Biochemist: Greasy side chains want to be buried, while carboxylates want water or a polar partner, and this site has hydrophobic strands bordered by acidic loops. How does a nanobody accommodate both? The target is Immunity protein 10 from Streptosporangiaceae, possibly just one domain of it.

Target: MVVRAANRDEDDELIMLGMAEYEDGSGNSLIFIVSREGEQDVELEMDAYCIVRETQATTYGGVTACELASGRLTVHFTEEAAGELDVRPVLRMDLQLDDRGVGLVRSGLREILSSGCRDERPRLSGL

Starting nanobody: QVQLVETGGGLVQPGGSLRLSCAASGFLVNNMPIGWARQVPGKGLEWVSYISNQGDAYYQDSVKGRFTISRDNAKSTVYLQMNSLKPEDTAVYYCATALLIGGELRPFHSWGQGTQVTVSS

Computed backbone of the complex, before any changes:
């Protein structure tokens, strides 16, 4: 997947990171969303983050590892999450972004992917 | 940033109809769930309806069969068609992007400025 546009957006309640082939939402895209809510979300057993594709395919959680190096982002999924998103279990993204765009991806994924239960958190590298 | 603007409110007699519009702009807004909530004077904010990123619609029981939510991604706009309006539907109506987490609808952004709907003879 080639990423030509990315944006991080947030309020007091949610954090979103979008990555897209085109800014207008055409082509491939991937949106990571998590609630900022605290212990009540953990008590409700919500796994915090959601991932949505341009096809509207959606999964809750399911990232096992995420690596960012040399403008390439690699996301590893469980077989279940990969099936729900209709992607390969190892998704490689070429970040054709400037330094600010790469920074938004790095900070957004670090915060979103670190928000789940400890035993469900992915291994993160370069984030 | 995602921005939401509500229009289409007004004064209408009981039994009348209105169509609310939510004009959305911002990065990937067409790939987000969008919903409507209302603020009744002197009461709290309550969800009315939402339409998922998958096109599935949900309605509060009190409006089922009277209200219809739809979206037009070519215009980045979500609509709420309100038929058979009752005085208890009087409220300020807000749209928001939302996320369903653990069976609960959670707003993603601050509400827009809202649009007043008044149902009165």
């Amino acid at each position: 997947m080639v990423v030509r546009a990315a944006n991080r957006d947030e309020d007091d309640e949610l954090i979103m990171l979008g990555m897209a082939e085109y800014e207008d939402g055409s082509g491939n895209s991937l949106i990571f969303i998590v609630s900022r809510e605290g212990e009540q979300d953990v008590e409700l057993e919500m796994d915090a983050y959601c991932i949505v594709r341009e096809t509207q395919a959606t999964t809750y959680g399911g990232v096992t590892a995420c690596e960012l190096a040399s403008g390439r982002l690699t996301v590893h999924f469980t077989e279940e999450a990969a099936g729900e998103l209709d992607v390969r279990p190892v998704l490689r993204m070429d970040l054709q972004l400037d330094d600010r765009g790469v920074g938004l991806v790095r900070s957004g994924l670090r915060e979103i992917l670190s928000s789940g239960c400890r035993d469900e958190r992915p291994r993160l590298s370069g984030l | 940033q995602v921005q939401l603007v509500e229009t289409g409110g007004g004064l209408v007699q009981p039994g009348g109809s209105l169509r609310l519009s939510c004009a959305a702009s911002g990065f990937l807004v067409n790939n987000m769930p969008i919903g409507w909530a209302r603020q009744v004077p002197g009461k709290g904010l309550e969800w009315v309806s939402y339409i998922s990123n998958q096109g599935d619609a949900y309605y509060q029981d009190s409006v089922k069969g009277r209200f219809t939510i739809s979206r037009d991604n070519a215009k980045s706009t979500v609509y709420l068609q309100m038929n058979s309006l009752k005085p208890e539907d009087t409220a300020v109506y807000y749209c928001a992007t939302a996320l369903l987490i653990g069976g609960e609808l959670r707003p993603f952004h601050s509400w827009g400025q809202g649009t007043q709907v008044t149902v009165s003879s």

Structural biologist: Every structure and outcome here is computed, and none has been measured at the bench. Numbering runs sequentially along each chain, without an antibody scheme.

Biochemist: Take I101L with R106M, in the binder's CDR3. I101 rests against target M46, and R106 grazes target L14 and L44. Better, worse or a tie?

Structural biologist: Worse, by prediction. The mutant has no reliable pose, so I can't say whether the altered branching or the lost charge matters.

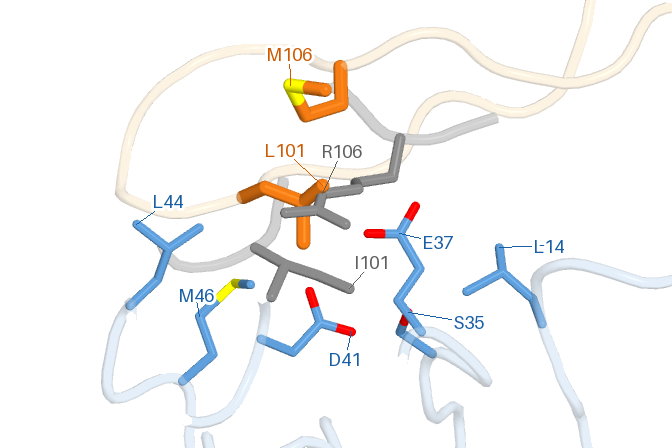
I101L and R106M laid onto the earlier pose near target L14, L44 and M46, with old side chains gray, new ones orange and target residues blue. Each close-up shows one of several predicted models, with close polar atoms joined by dashes; the text follows the consensus of the predictions, so the two can differ.

Biochemist: Does binding get better or worse with I101R and R106G at those same positions?

Structural biologist: Worse, most likely, and again the placement is uncertain. Both pairs remove I101 and R106, so either residue could be important.

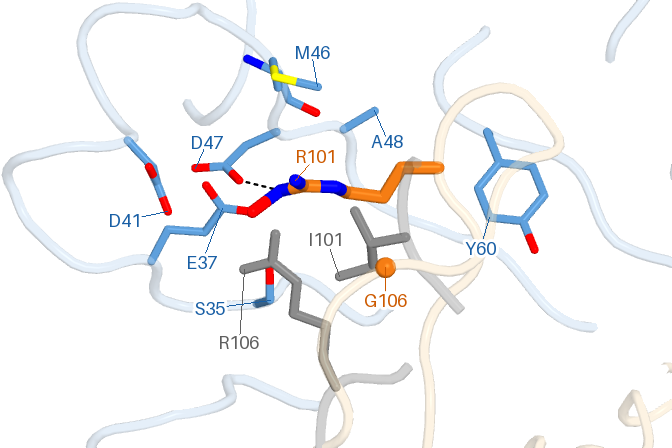
I101R and R106G, with target D41, M46, D47 and Y60.

Biochemist: Binder N30, in CDR1, has no stable contact. Is binding preserved, improved or reduced by N30H?

Structural biologist: Predicted to be reduced. No dependable pose emerges, and the contacts offer no explanation.

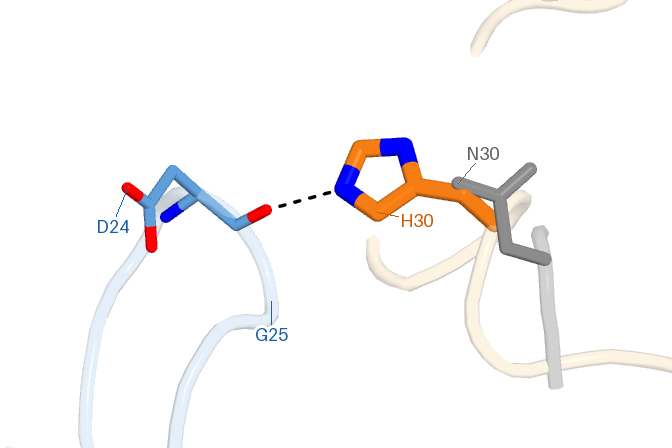
N30H beside target D24 and G25.

Biochemist: Binder N31 hydrogen-bonds to target S29, while binder Q54, in CDR2, has no lasting partner. How would you label N31T with Q54H?

Structural biologist: Worse, as modelled, with no trustworthy pose. Threonine might not reproduce that hydrogen bond, but the histidine could equally be responsible.

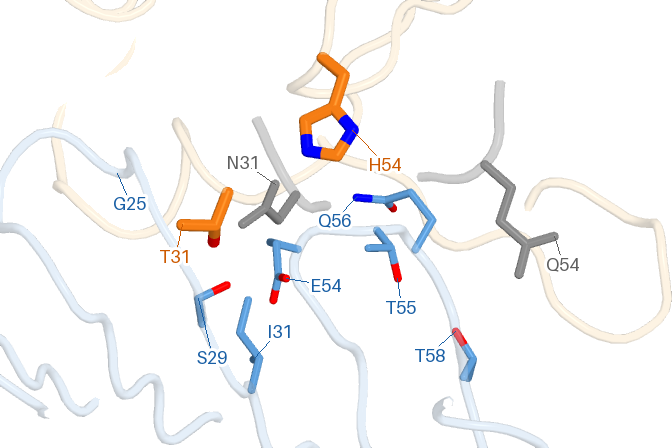
N31T and Q54H, with target S29, I31, E54 and Q56.

Biochemist: In CDR1, L28 lies against target A20, S29 and I31, and P33 has no consistent contact. Which way does binding go with L28F and P33L?

Structural biologist: Better, most likely, and this becomes the current lead. F28 spreads over target A5, A6, N7, G18, M19 and A20, while L33 meets target Q56. Alanine and glycine leave a shallow surface that plausibly suits a flat ring, though the two mutations share the credit.

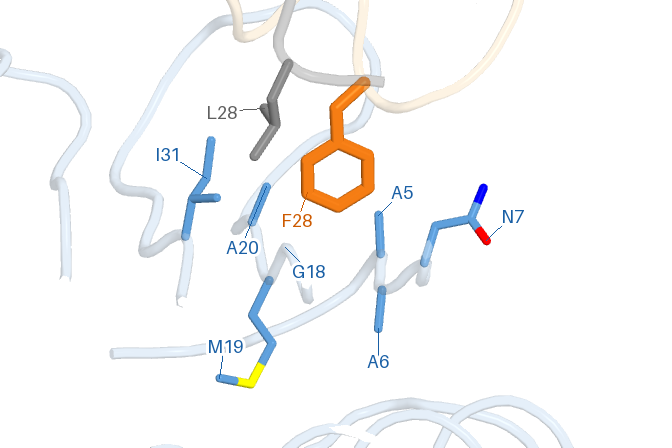
L28F among target A5, A6, N7, G18, M19 and A20.

Biochemist: Binder N53, in CDR2, only brushes target G25, E54 and Q56. Does N53H preserve, improve or reduce binding?

Structural biologist: Predicted binding is roughly preserved, so the lead stays. H53 finds no regular partner, although binder F27 picks up target M19. Position 53 seems to contribute little in this pose.

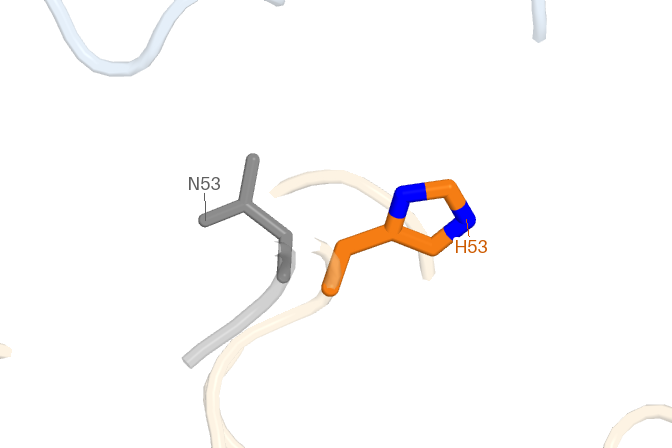
N53H, with the old binder laid onto the new pose and no target residue close enough to draw.

Biochemist: Binder F27 sits on target N7 and G18, and F108 on target D11, L14 and M16. What's your call on F27L with F108L?

Structural biologist: Computed to be worse. L27 keeps only N7, and L108 just skims target D11, L14 and I33. The pose moves, bringing F28 against target G25 and breaking a salt bridge between binder R106 and target E13. Leucine probably covers too little of the surface at one or both positions.

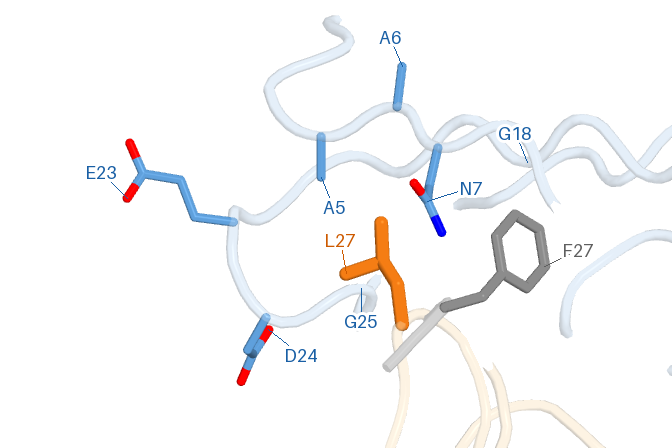
F27L near target A5, A6, N7 and G18.

Biochemist: And F27R alone, replacing that ring over target N7 and G18: stronger or weaker?

Structural biologist: Much weaker, most likely, with no credible pose. Despite the acidic residues around the site, this spot presumably favors a ring over a charge that is costly to bury.

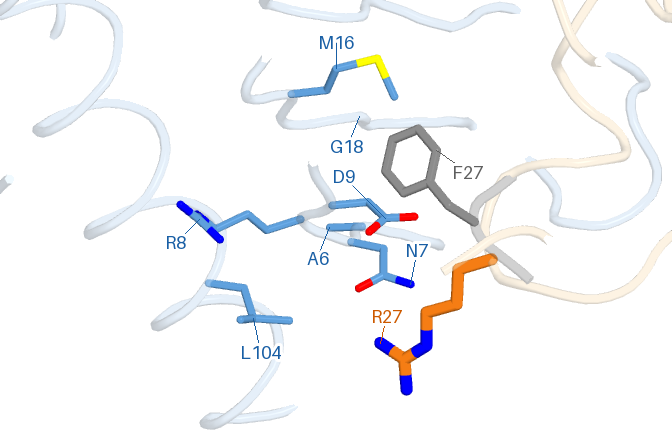
F27R laid onto the earlier pose near target N7, D9, M16 and G18.

Biochemist: Binder F28 covers target A5 to N7 and G18 to A20, and L100, in CDR3, lightly touches target Q56 and T58. What becomes of binding with F28H and L100I?

Structural biologist: Greatly reduced, by prediction, and the complex has no settled arrangement. I suspect the smaller, more polar histidine suits that patch poorly, but L100I isn't separated from it.

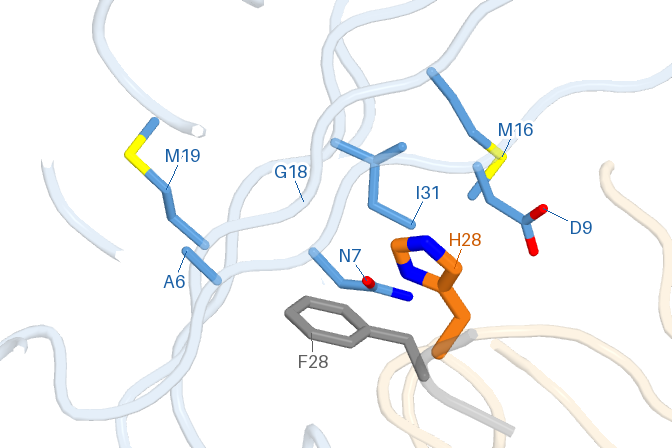
F28H with target A6, N7, G18 and M19.

Biochemist: Binder Q54 makes glancing contact with target E54. Is Q54N better, worse or level?

Structural biologist: Worse, in the model. N54 has no persistent contact. It may be too short, though so faint a contact hardly explains the result.

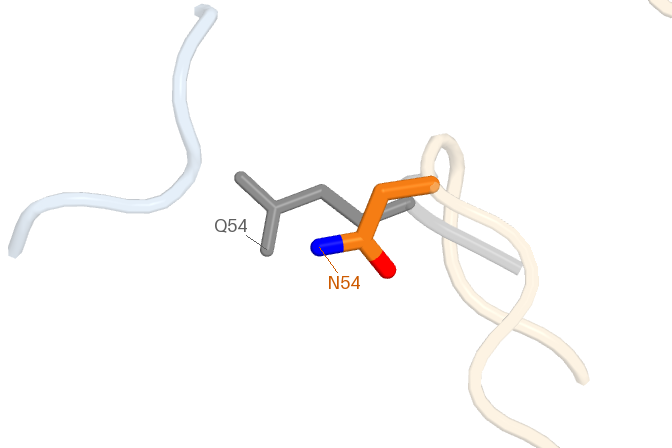
Q54N, with the old binder laid onto the new pose and no target residue within drawing range.

Biochemist: Binder I101 still leans on target M46. Does I101R by itself help or hurt?

Structural biologist: It probably hurts binding. R101 hydrogen-bonds to the backbone of target L44, and the binder repositions. The backbones of binder Q1 and V2 bond to target D9, F108 trades target M16 for I33, and R106 loses its salt bridge to target E13. The new bonds apparently don't repay the disruption.

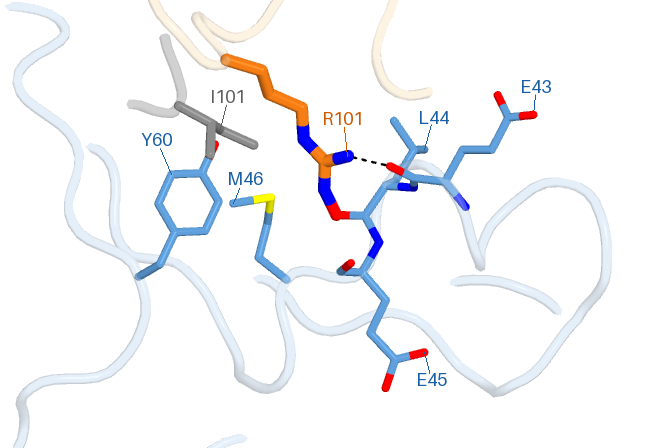
I101R near target L44, E45 and M46, with the old binder laid onto the new pose.

Biochemist: In the current lead, binder N30 hydrogen-bonds to the backbone of target E23 and touches D24. Is binding preserved, improved or reduced by N30H here?

Structural biologist: Predicted to be greatly improved, making this the current lead. H30 bonds to the backbone of target D24 and lies against G25 and S26, while F28 gains target L17. Imidazole offers both a hydrogen bond and a flat face. Since this mutation fared worse in the starting design, I infer that L28F and P33L bring position 30 within useful reach of the loop.

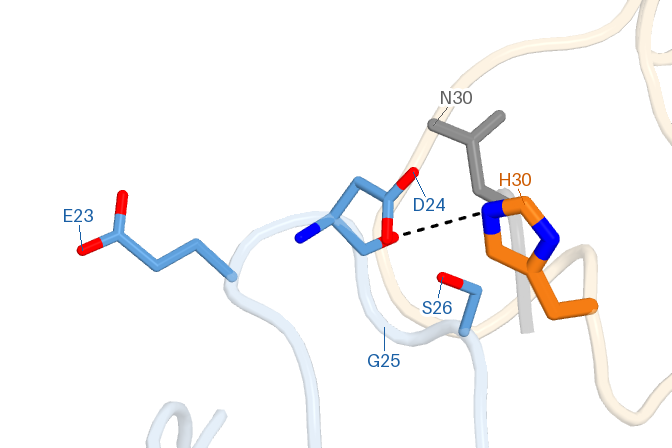
N30H beside target E23, D24, G25 and S26.

Biochemist: Toward the end of CDR3, P107 grazes target D11 and S110 has no fixed partner. Your verdict on P107E with S110R?

Structural biologist: Better, as computed, and both are carried forward. R110 forms a salt bridge with target D9 and a hydrogen bond to the backbone of E10, whereas E107 still only grazes D11. Binder H109 gains a hydrogen bond to target D12 and contact with E13, and I101 registers against target M46, although binder Q54 loses a backbone bond to target E54. Charge pairing is the likeliest reason, but neither mutation is isolated.

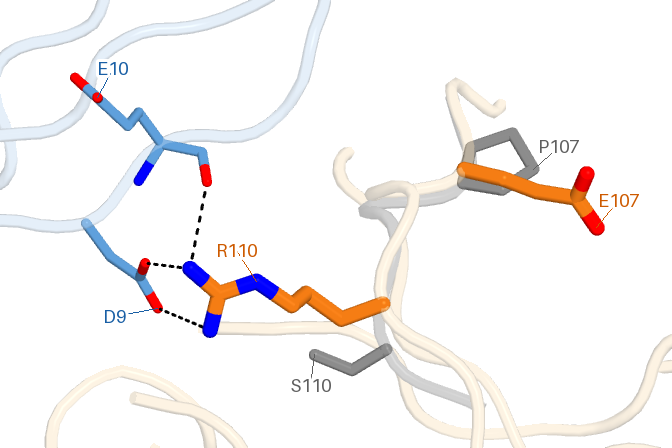
S110R and P107E, with target D9 and E10.

Biochemist: Binder N53 now hydrogen-bonds to target Q56 and the backbone of E54, and binder Q54 skims target E54, T55 and Q56. Does binding rise or fall with N53Q and Q54N?

Structural biologist: It falls, most likely. Q53 loses those bonds and just brushes target E54, while N54 skims T55 and Q56. Binder N31 gains a bond to the backbone of target R53, but F28 loses target L17. Amide reach seems to matter, and Q54N was already unfavorable alone.

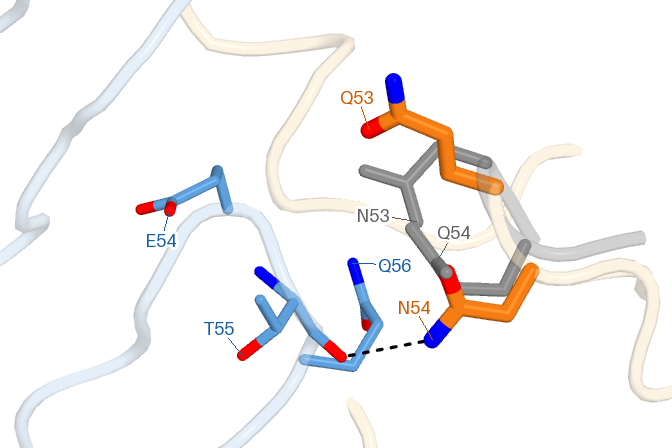
N53Q and Q54N beside target E54, T55 and Q56.

Biochemist: Binder N31 hydrogen-bonds to target S29, touches target I31 and bonds through its backbone to target Q56. In CDR3, the G102 backbone bonds to target Y60. Do N31V and G102K preserve, improve or reduce binding?

Structural biologist: Improved, by prediction, and both are kept. Both backbone bonds survive. V31 gives up S29 but nestles against target I31 and V52, K102 adds side-chain packing on Y60, and binder Q54 regains the backbone of target E54. Extra nonpolar contact, including lysine's methylenes, could explain it, though either mutation might dominate.

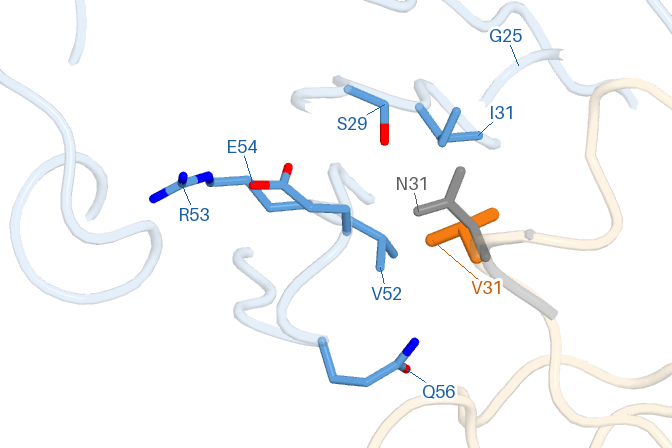
N31V with target S29, I31, V52 and Q56.

Biochemist: Which design comes out best overall?

Structural biologist: That one, carrying L28F, N30H, N31V, P33L, G102K, P107E and S110R. It is predicted to bind far better than the start, with a confidently modelled interface.

Final nanobody: QVQLVETGGGLVQPGGSLRLSCAASGFFVHVMLIGWARQVPGKGLEWVSYISNQGDAYYQDSVKGRFTISRDNAKSTVYLQMNSLKPEDTAVYYCATALLIKGELREFHRWGQGTQVTVSS

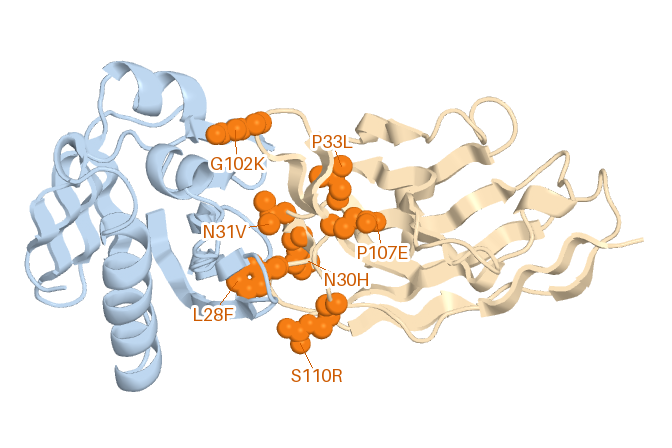
The whole final complex, with the target pale blue, the binder pale orange and side chains that differ from the start as orange spheres.

Biochemist: So what does this target want from a binder?

Structural biologist: The predictions favor aromatic and aliphatic side chains over the strands. In the final pose, binder F27 takes the shallow patch around target A5, A6 and G18 to A20, while F28 lies over target N7 to D9, M16 to G18 and I31. Binder M32 and F108 meet target M16, V31 meets target I31 and V52, L99 meets target I33, and I101 now meets target L14.

Around the edges they favor polar groups with suitable reach: binder H30 at the backbone of target D24, binder N53 and Q54 along target E54 to Q56, binder H109 at target D12, and binder R110 at target D9. Binder K102 adds packing on target Y60.

They disfavor arginine at binder 27 or 101, so an acidic target doesn't welcome positive charge everywhere. They also argue against shortening binder Q54 and, less certainly, against giving up the phenylalanines at 27, 28 and 108. Histidine at binder 30 is favored only in context, apparently once the neighboring CDR1 residues place it against the target's loop.